# Side-chain substitutions in a minibinder against a ribosomal L7/L12-like protein

The starting design was a 93-residue minibinder, modelled with its first and fourth helices lying against a ribosomal L7/L12-like protein from Nocardiopsaceae. Nothing here was measured: the structures were predicted, and each effect came from comparing computed interfaces.

Target sequence: MVVAVAGLFDRLLGGSQGPTPLTEEAIDEARLLIAEDKPIQAIKAIREHTGMGLVEAKSVADAIAEGRPVPGAPVANLADRARELRDQDRIADAVRLVATETGMTEDEAARFIGSLD

Starting binder: SGPSLEEAVDQLFELMYELLDMENPSEAEILAQKKKIKAAIEYILDNFPISEKLRKKLEKKAKKLMVSDAIKKVLNEIANILFAILKEDAANQ

In silico complex, binder last:
Amino acid sequence: MVVAVAGLFDRLLGGSQGPTPLTEEAIDEARLLIAEDKPIQAIKAIREHTGMGLVEAKSVADAIAEGRPVPGAPVANLADRARELRDQDRIADAVRLVATETGMTEDEAARFIGSLD
Amino acid sequence: SGPSLEEAVDQLFELMYELLDMENPSEAEILAQKKKIKAAIEYILDNFPISEKLRKKLEKKAKKLMVSDAIKKVLNEIANILFAILKEDAANQ
């Protein structure tokens, strides 16, 4: 299926046509499965969450198993983490998260959060 | 024509997920799924250029799967060999 690209990057690479990024929840699920000696199921969970291919999902699972930085980890998924906090009516926590992770001011972080879907 | 190596490996992984996800399967259900996995392995070995080293490893694990009660362990070993096959295939392109 060919999907037209809007030609405009939504903030944090989260466009309507982009891949589904990893969330902390998906990484935690995969980490638990790997700790249970279920690496095949961890790869399946990563693929179901993100739509990534086998080789890419293997790379994520290996990073989790080895304690390395995870490709597409929550730092790369800042918008989702901030949106989750905002949706819980935890605006100050969302602002603090964004400012801490990006180095932007709290005013800039608040505007960023307000731009999220 | 037929599936690419990546597609054939992906289809094999789906069969492996199904076996691992079975809840209280009968011995007959387990055997039937093991046979499907072995057939998918044989298809890959028969239709794609695979190094002799990895071919022998995969054949050995397919045989082990048919007789082993340690299904999770054997499937993990098969998965590792399949990833090595994909890595070699990418390097040869």
């Amino acid at each position: 299926m060919v999907v037209a690209v809007a030609g405009l990057f939504d903030r944090l690479l989260g466009g309507s046509q982009g891949p589904t990024p990893l969330t902390e929840e998906a990484i935690d699920e995969a980490r638990l499965l790997i700790a249970e000696d279920k690496p095949i199921q961890a790869i399946k969970a990563i693929r179901e969450h993100t739509g990534m291919g086998l080789v890419e999902a293997k790379s994520v699972a290996d990073a989790i198993a080895e304690g390395r930085p995870v490709p597409g980890a929550p730092v790369a998924n800042l918008a989702d983490r901030a949106r989750e906090l905002r949706d819980q009516d935890r605006i100050a926590d969302a602002v603090r998260l964004v400012a801490t992770e990006t180095g932007m001011t709290e005013d800039e972080a608040a505007r960023f959060i307000g731009s999220l879907d | 024509s037929g599936p690419s190596l990546e597609e054939a490996v992906d289809q094999l992984f789906e069969l492996m997920y199904e076996l691992l996800d079975m809840e209280n399967p009968s011995e007959a259900e387990i055997l039937a799924q093991k046979k499907k996995i072995k057939a998918a392995i044989e298809y890959i070995l028969d239709n794609f250029p695979i190094s002799e080293k990895l071919r022998k490893k995969l054949e050995k694990k397919a045989k082990k799967l048919m007789v082993s009660d340690a299904i999770k362990k054997v499937l993990n070993e098969i998965a590792n060999i399949l990833f090595a096959i994909l890595k070699e295939d990418a390097a040869n392109q």

On binder helix 1, Phe13 rested against the target's Leu54, Tyr17 against Ile40 and Lys44, and Leu20 against Ile40 and Gln41. Salt bridges flanked this row, from binder Asp10 to target Arg47 and from binder Asp21 to target Lys44. On binder helix 4, Asn76 met the target's Pro39, Ala79 met Ile40, and Phe83 lay across Ile43, Leu54 and Lys58.

Each mutant was built on, and compared with, the best design so far, which I'll call the template.

## Binder Leu20 and the target's Ile40

The L20K mutant was predicted to associate far less readily than the template. Leucine had covered target Ile40 and Gln41, whereas the lysine version could not be placed reliably on the target. A positive charge probably sat poorly against a hydrophobic side chain on a face already rich in lysines.

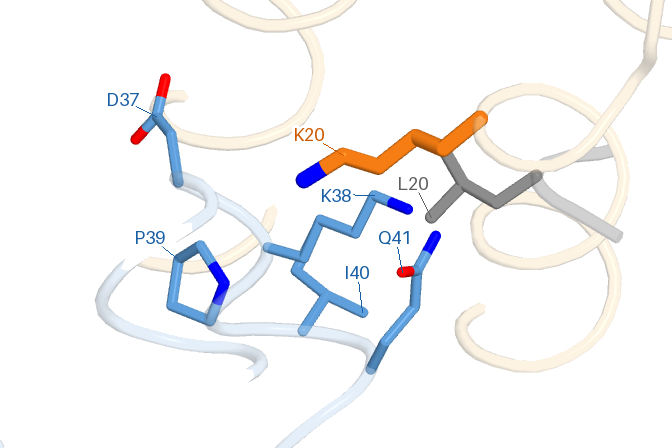
L20K beside target Lys38, Ile40 and Gln41, with the old side chain gray, the new one orange and target residues blue. Here and below, any dashes link polar atoms that lie close in one sampled model; the text follows the consensus of the predictions, so the two can differ.

If I had to sum up the prediction for L20M in a word, it'd be worse. Methionine kept both of leucine's partners, and binder Asn76 even gained a contact with target Ile40, so the contacts didn't explain the drop. Perhaps the flexible, unbranched chain filled the space less snugly.

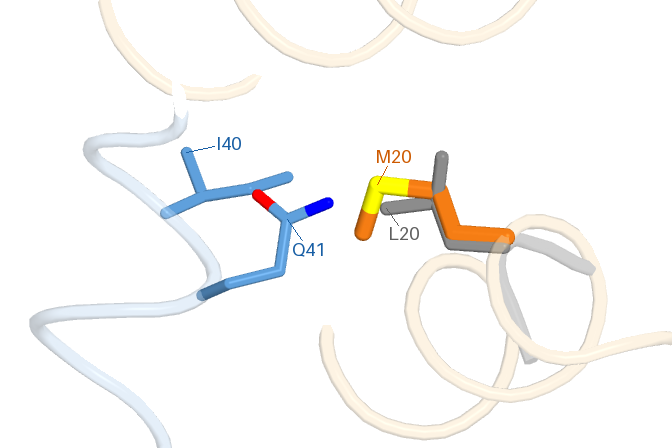
L20M with target Ile40 and Gln41, the old binder overlaid on the new pose.

Checked in silico, L20I+L75F+F83Y looked like a major downgrade. In the template, Leu20 had sat on target Ile40 and Gln41, Leu75 had grazed Ile40, and Phe83 had spanned Ile43, Leu54 and Lys58. The mutant had no dependable binding arrangement. Shifted branching, a bulky ring or an added hydroxyl could each have disturbed the fit, and I couldn't single one out.

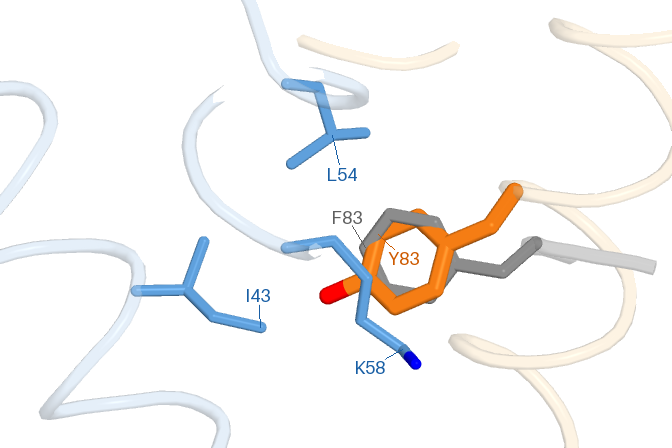
F83Y with target Ile43, Leu54 and Lys58.

## Around the target's Arg47 and Leu54

The computed effect of D10E+N76D+N80Y on binding was severely detrimental. Binder Asp10 had paired with target Arg47, Asn76 had leaned on Pro39, and Asn80 had just reached Lys58. With all three replaced, no convincing complex emerged, so the responsible substitution remained unknown.

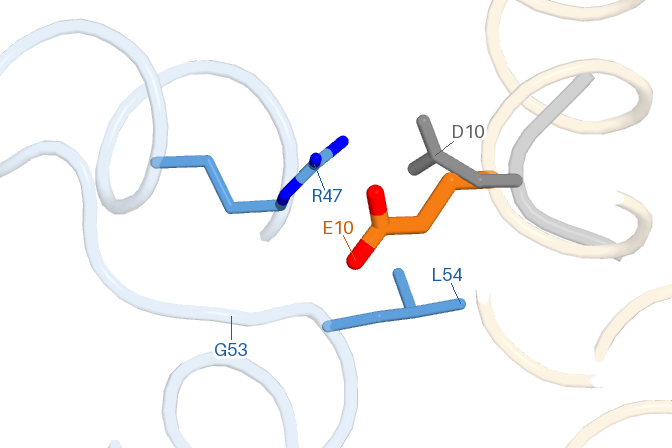
D10E with target Arg47, Gly53 and Leu54.

The sequence containing Y17Q was predicted to bind more loosely. Glutamine held on to target Lys44 but lost tyrosine's contact with Ile40. Elsewhere, binder Phe13 picked up target Ile43, and binder Lys72 hydrogen-bonded to the backbone of target Asp37. My reading was that this neutral amide offered too little in exchange for the ring's packing.

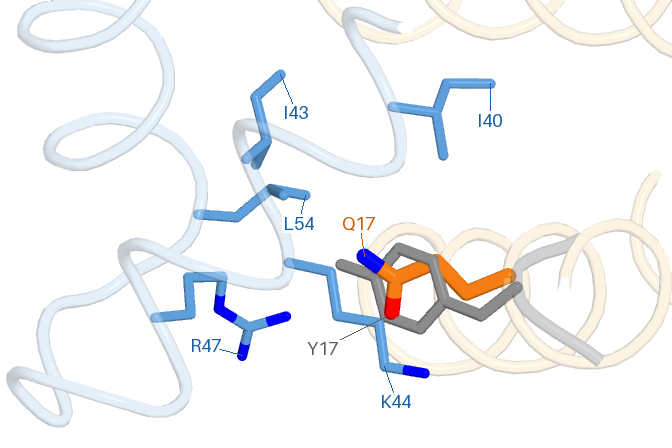
Y17Q with target Ile40, Lys44 and Arg47.

The binder bearing F13L badly underperformed the template in the modelling. Phenylalanine had rested on target Leu54, and with leucine the binder's placement became uncertain. Since both side chains are hydrophobic, the ring's reach or flat shape probably mattered.

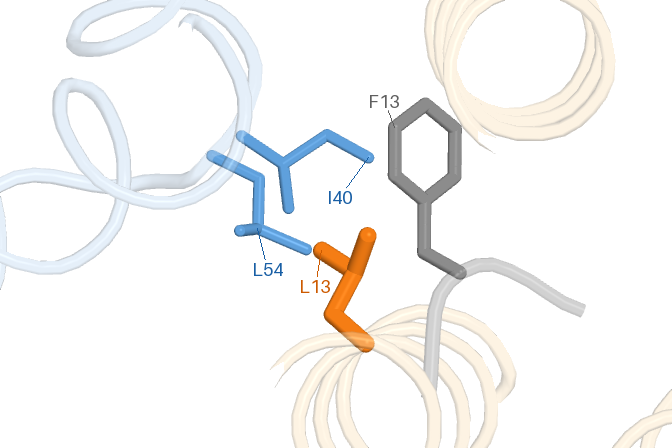
F13L with target Ile40 and Leu54.

The D10G mutant was expected to associate about as readily as the template. The salt bridge to target Arg47 disappeared, leaving glycine only faintly in touch with Arg47 and Leu54. That ion pair apparently added little, as often happens when water competes for the charges. The starting design was still the template.

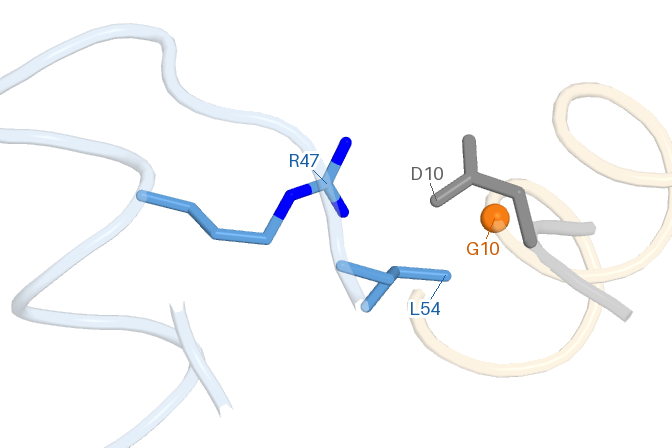
D10G with target Arg47 and Leu54.

## The edges of the interface

In a word, the prediction for N80E was better. Asparagine had only brushed target Lys58, whereas the longer, negatively charged glutamate formed a salt bridge with it. Binder Met16 also came into contact with target Ile40. The gain could have come from these contacts or from replacing asparagine, a poor helix former, within helix 4. N80E was carried forward.

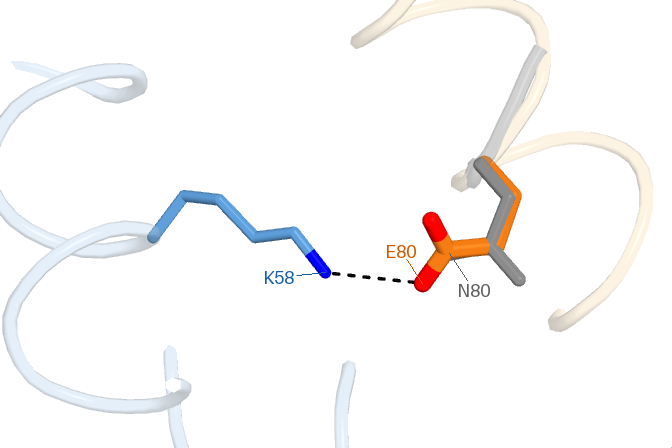
N80E with target Lys58.

On computation, L75V looked like a downgrade. Valine skimmed target Ile40 much as leucine had. Binder Met16 lost its Ile40 contact, while binder Lys72 gained a salt bridge and a backbone hydrogen bond with target Asp37. Valine is shorter and less comfortable in a helix, so it may have shifted the packing in a way those polar contacts couldn't offset.

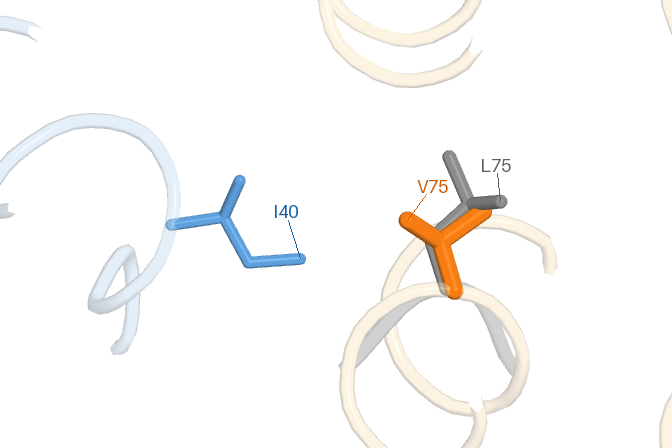
L75V with target Ile40.

The predicted effect of E6L on binding was favorable. Glutamate, early in binder helix 1, had no lasting partner, while leucine lightly touched target Val55. Contacts from binder Asp10 to target Leu54 and from binder Met16 to target Ile40 were lost. Leucine may have extended the hydrophobic face, although so light a touch was thin evidence. E6L joined N80E in the template.

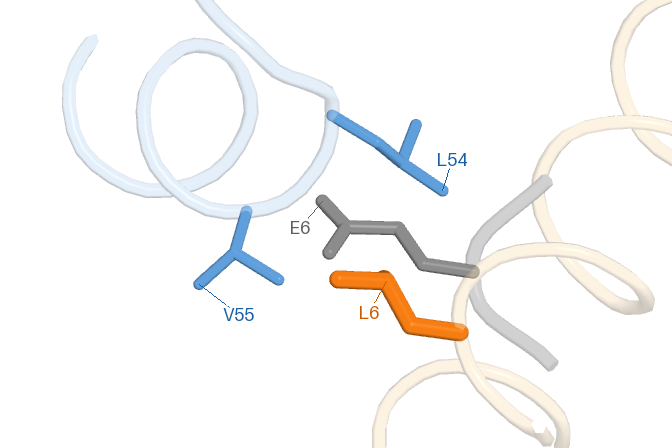
E6L with target Leu54 and Val55.

## The target's Ile40 and the neighboring loop

The sequence containing L20Y was modelled as binding much more loosely. Tyrosine kept leucine's contacts with target Ile40 and Gln41 and also reached Lys38, while binder Asp21 gained a hydrogen bond to Gln41. However, binder Lys72 lost its hydrogen bond to the backbone of target Glu36 and ended up near the likewise positive Lys38. The larger ring probably forced an awkward fit against the loop despite the extra contacts.

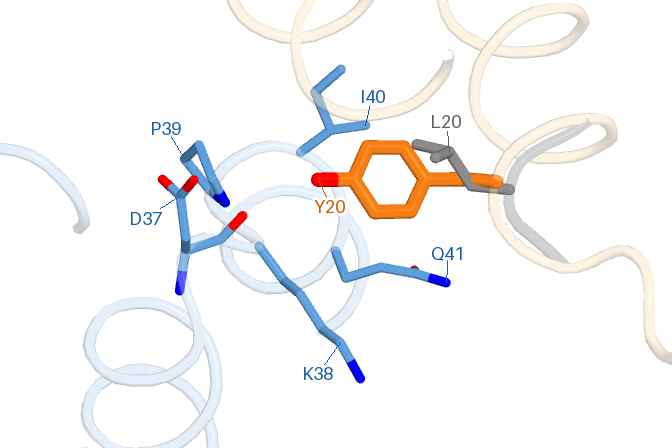
L20Y with target Lys38, Ile40 and Gln41, the old binder overlaid on the new pose.

The binder bearing L75E was predicted to underperform the template. Both side chains made only glancing contact with target Ile40, so the contacts gave no explanation. Taken with L75V, this suggested that leucine's size and nonpolar character both helped, possibly by supporting the binder's own fold.

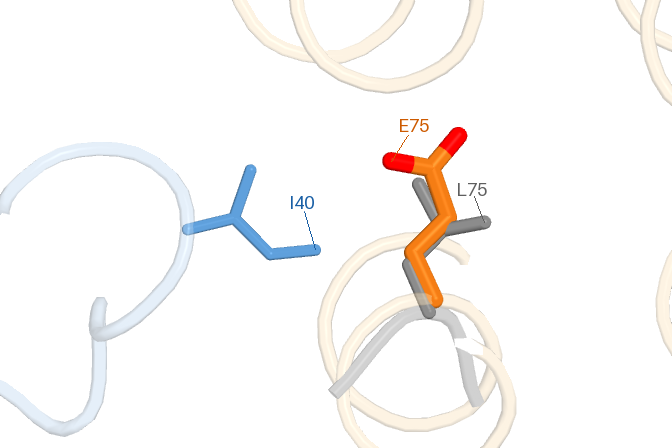
L75E with target Ile40.

The I71T+K72Q+A79S mutant was computed to associate more readily than the template. Binder position 71 had no persistent target contact before or after, and Ser79 sat on target Ile40 as alanine had. The visible change was at position 72, where glutamine traded lysine's bond to the target's Glu36 backbone for packing against Lys38 and a hydrogen bond to Gln41. A neutral amide plausibly suited this lysine-bearing loop, but no mutant isolated it. All three substitutions entered the template.

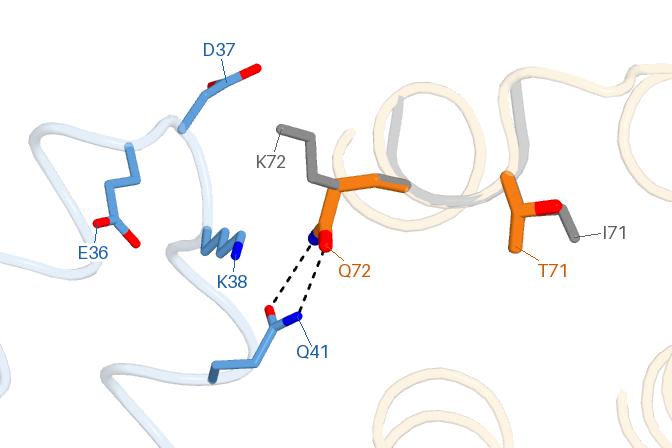
K72Q and I71T with target Glu36, Asp37, Lys38 and Gln41.

## Facing the target's Lys58, Val55 and Lys44

My one-word summary of the prediction for E80Q would be neutral. Glutamine lost the salt bridge to target Lys58 and found no stable replacement. That argued against charge as the main reason N80E had helped, and pointed toward something glutamate and glutamine share, such as favoring a helix more than asparagine does. The template kept Glu80.

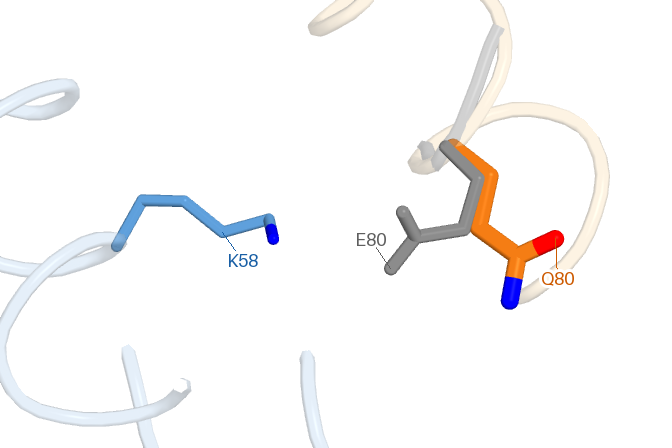
E80Q with target Lys58.

In silico, L6I looked like a wash. Leucine had grazed target Val55, and isoleucine grazed both Leu54 and Val55. This peripheral position seemed to accept either aliphatic shape, and Leu6 stayed.

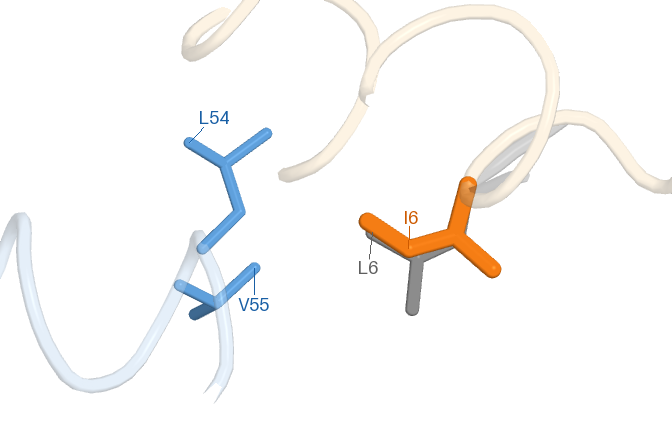
L6I with target Leu54 and Val55.

The modelled effect of Y17E on binding was about neutral. In this template, tyrosine lay against target Ile40 and Lys44 and hydrogen-bonded to Arg47, while glutamate kept only the Lys44 contact. Glutamine had kept that same contact and fared worse, though on an earlier template. A negative charge near Lys44 and Arg47 may have compensated for the missing ring, even though no salt bridge appeared. Tyr17 was retained.

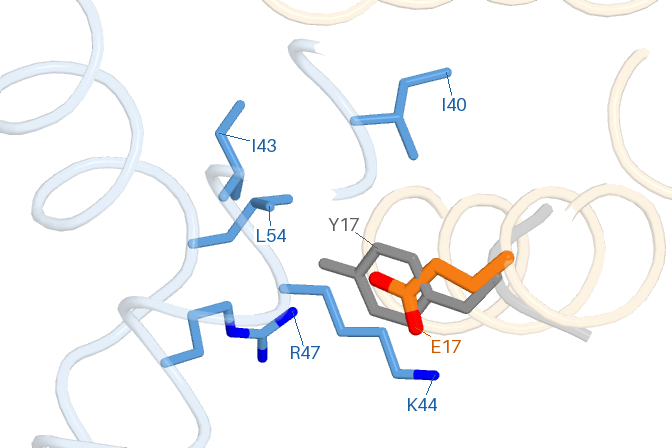
Y17E with target Ile40, Lys44 and Arg47.

## The interface as a whole

The best design of the series carried E6L+I71T+K72Q+A79S+N80E. It ranked far above the start in the predictions, and its interface was modelled with confidence.

Final binder: SGPSLLEAVDQLFELMYELLDMENPSEAEILAQKKKIKAAIEYILDNFPISEKLRKKLEKKAKKLMVSDATQKVLNEISEILFAILKEDAANQ

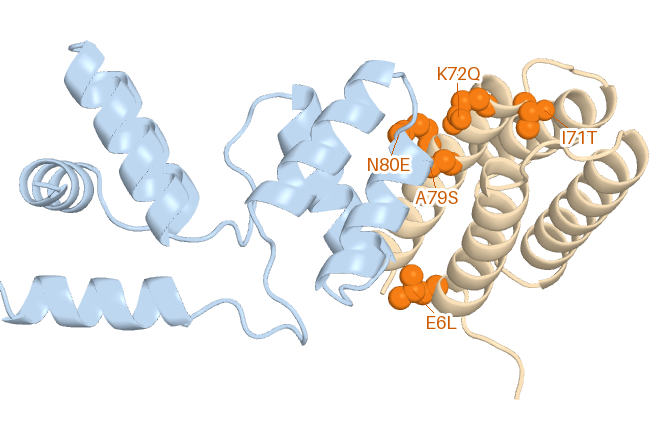
The whole final complex, with the target pale blue, the binder pale orange and the side chains that differ from the start as orange spheres.

Overall, the predictions favored a binder with closely fitted hydrophobic side chains over the target's Ile40, Ile43 and Leu54. On the binder, the clearest preferences were leucine at 20, phenylalanine at 13 and, despite its slight contact, leucine at 75. Phe83 covered a broad patch and Asp21 paired with target Lys44, but neither was varied alone. Position 17 did comparably with tyrosine or glutamate.

Around that core, the predictions favored leucine or isoleucine at binder position 6, glutamate or glutamine at 80, and Thr71, Gln72 and Ser79 as a set. The salt bridges to target Arg47 and Lys58 each looked dispensable. The things to avoid were lysine, tyrosine or even methionine at 20, shrinking Phe13 to leucine, valine or glutamate at 75, and glutamine at 17.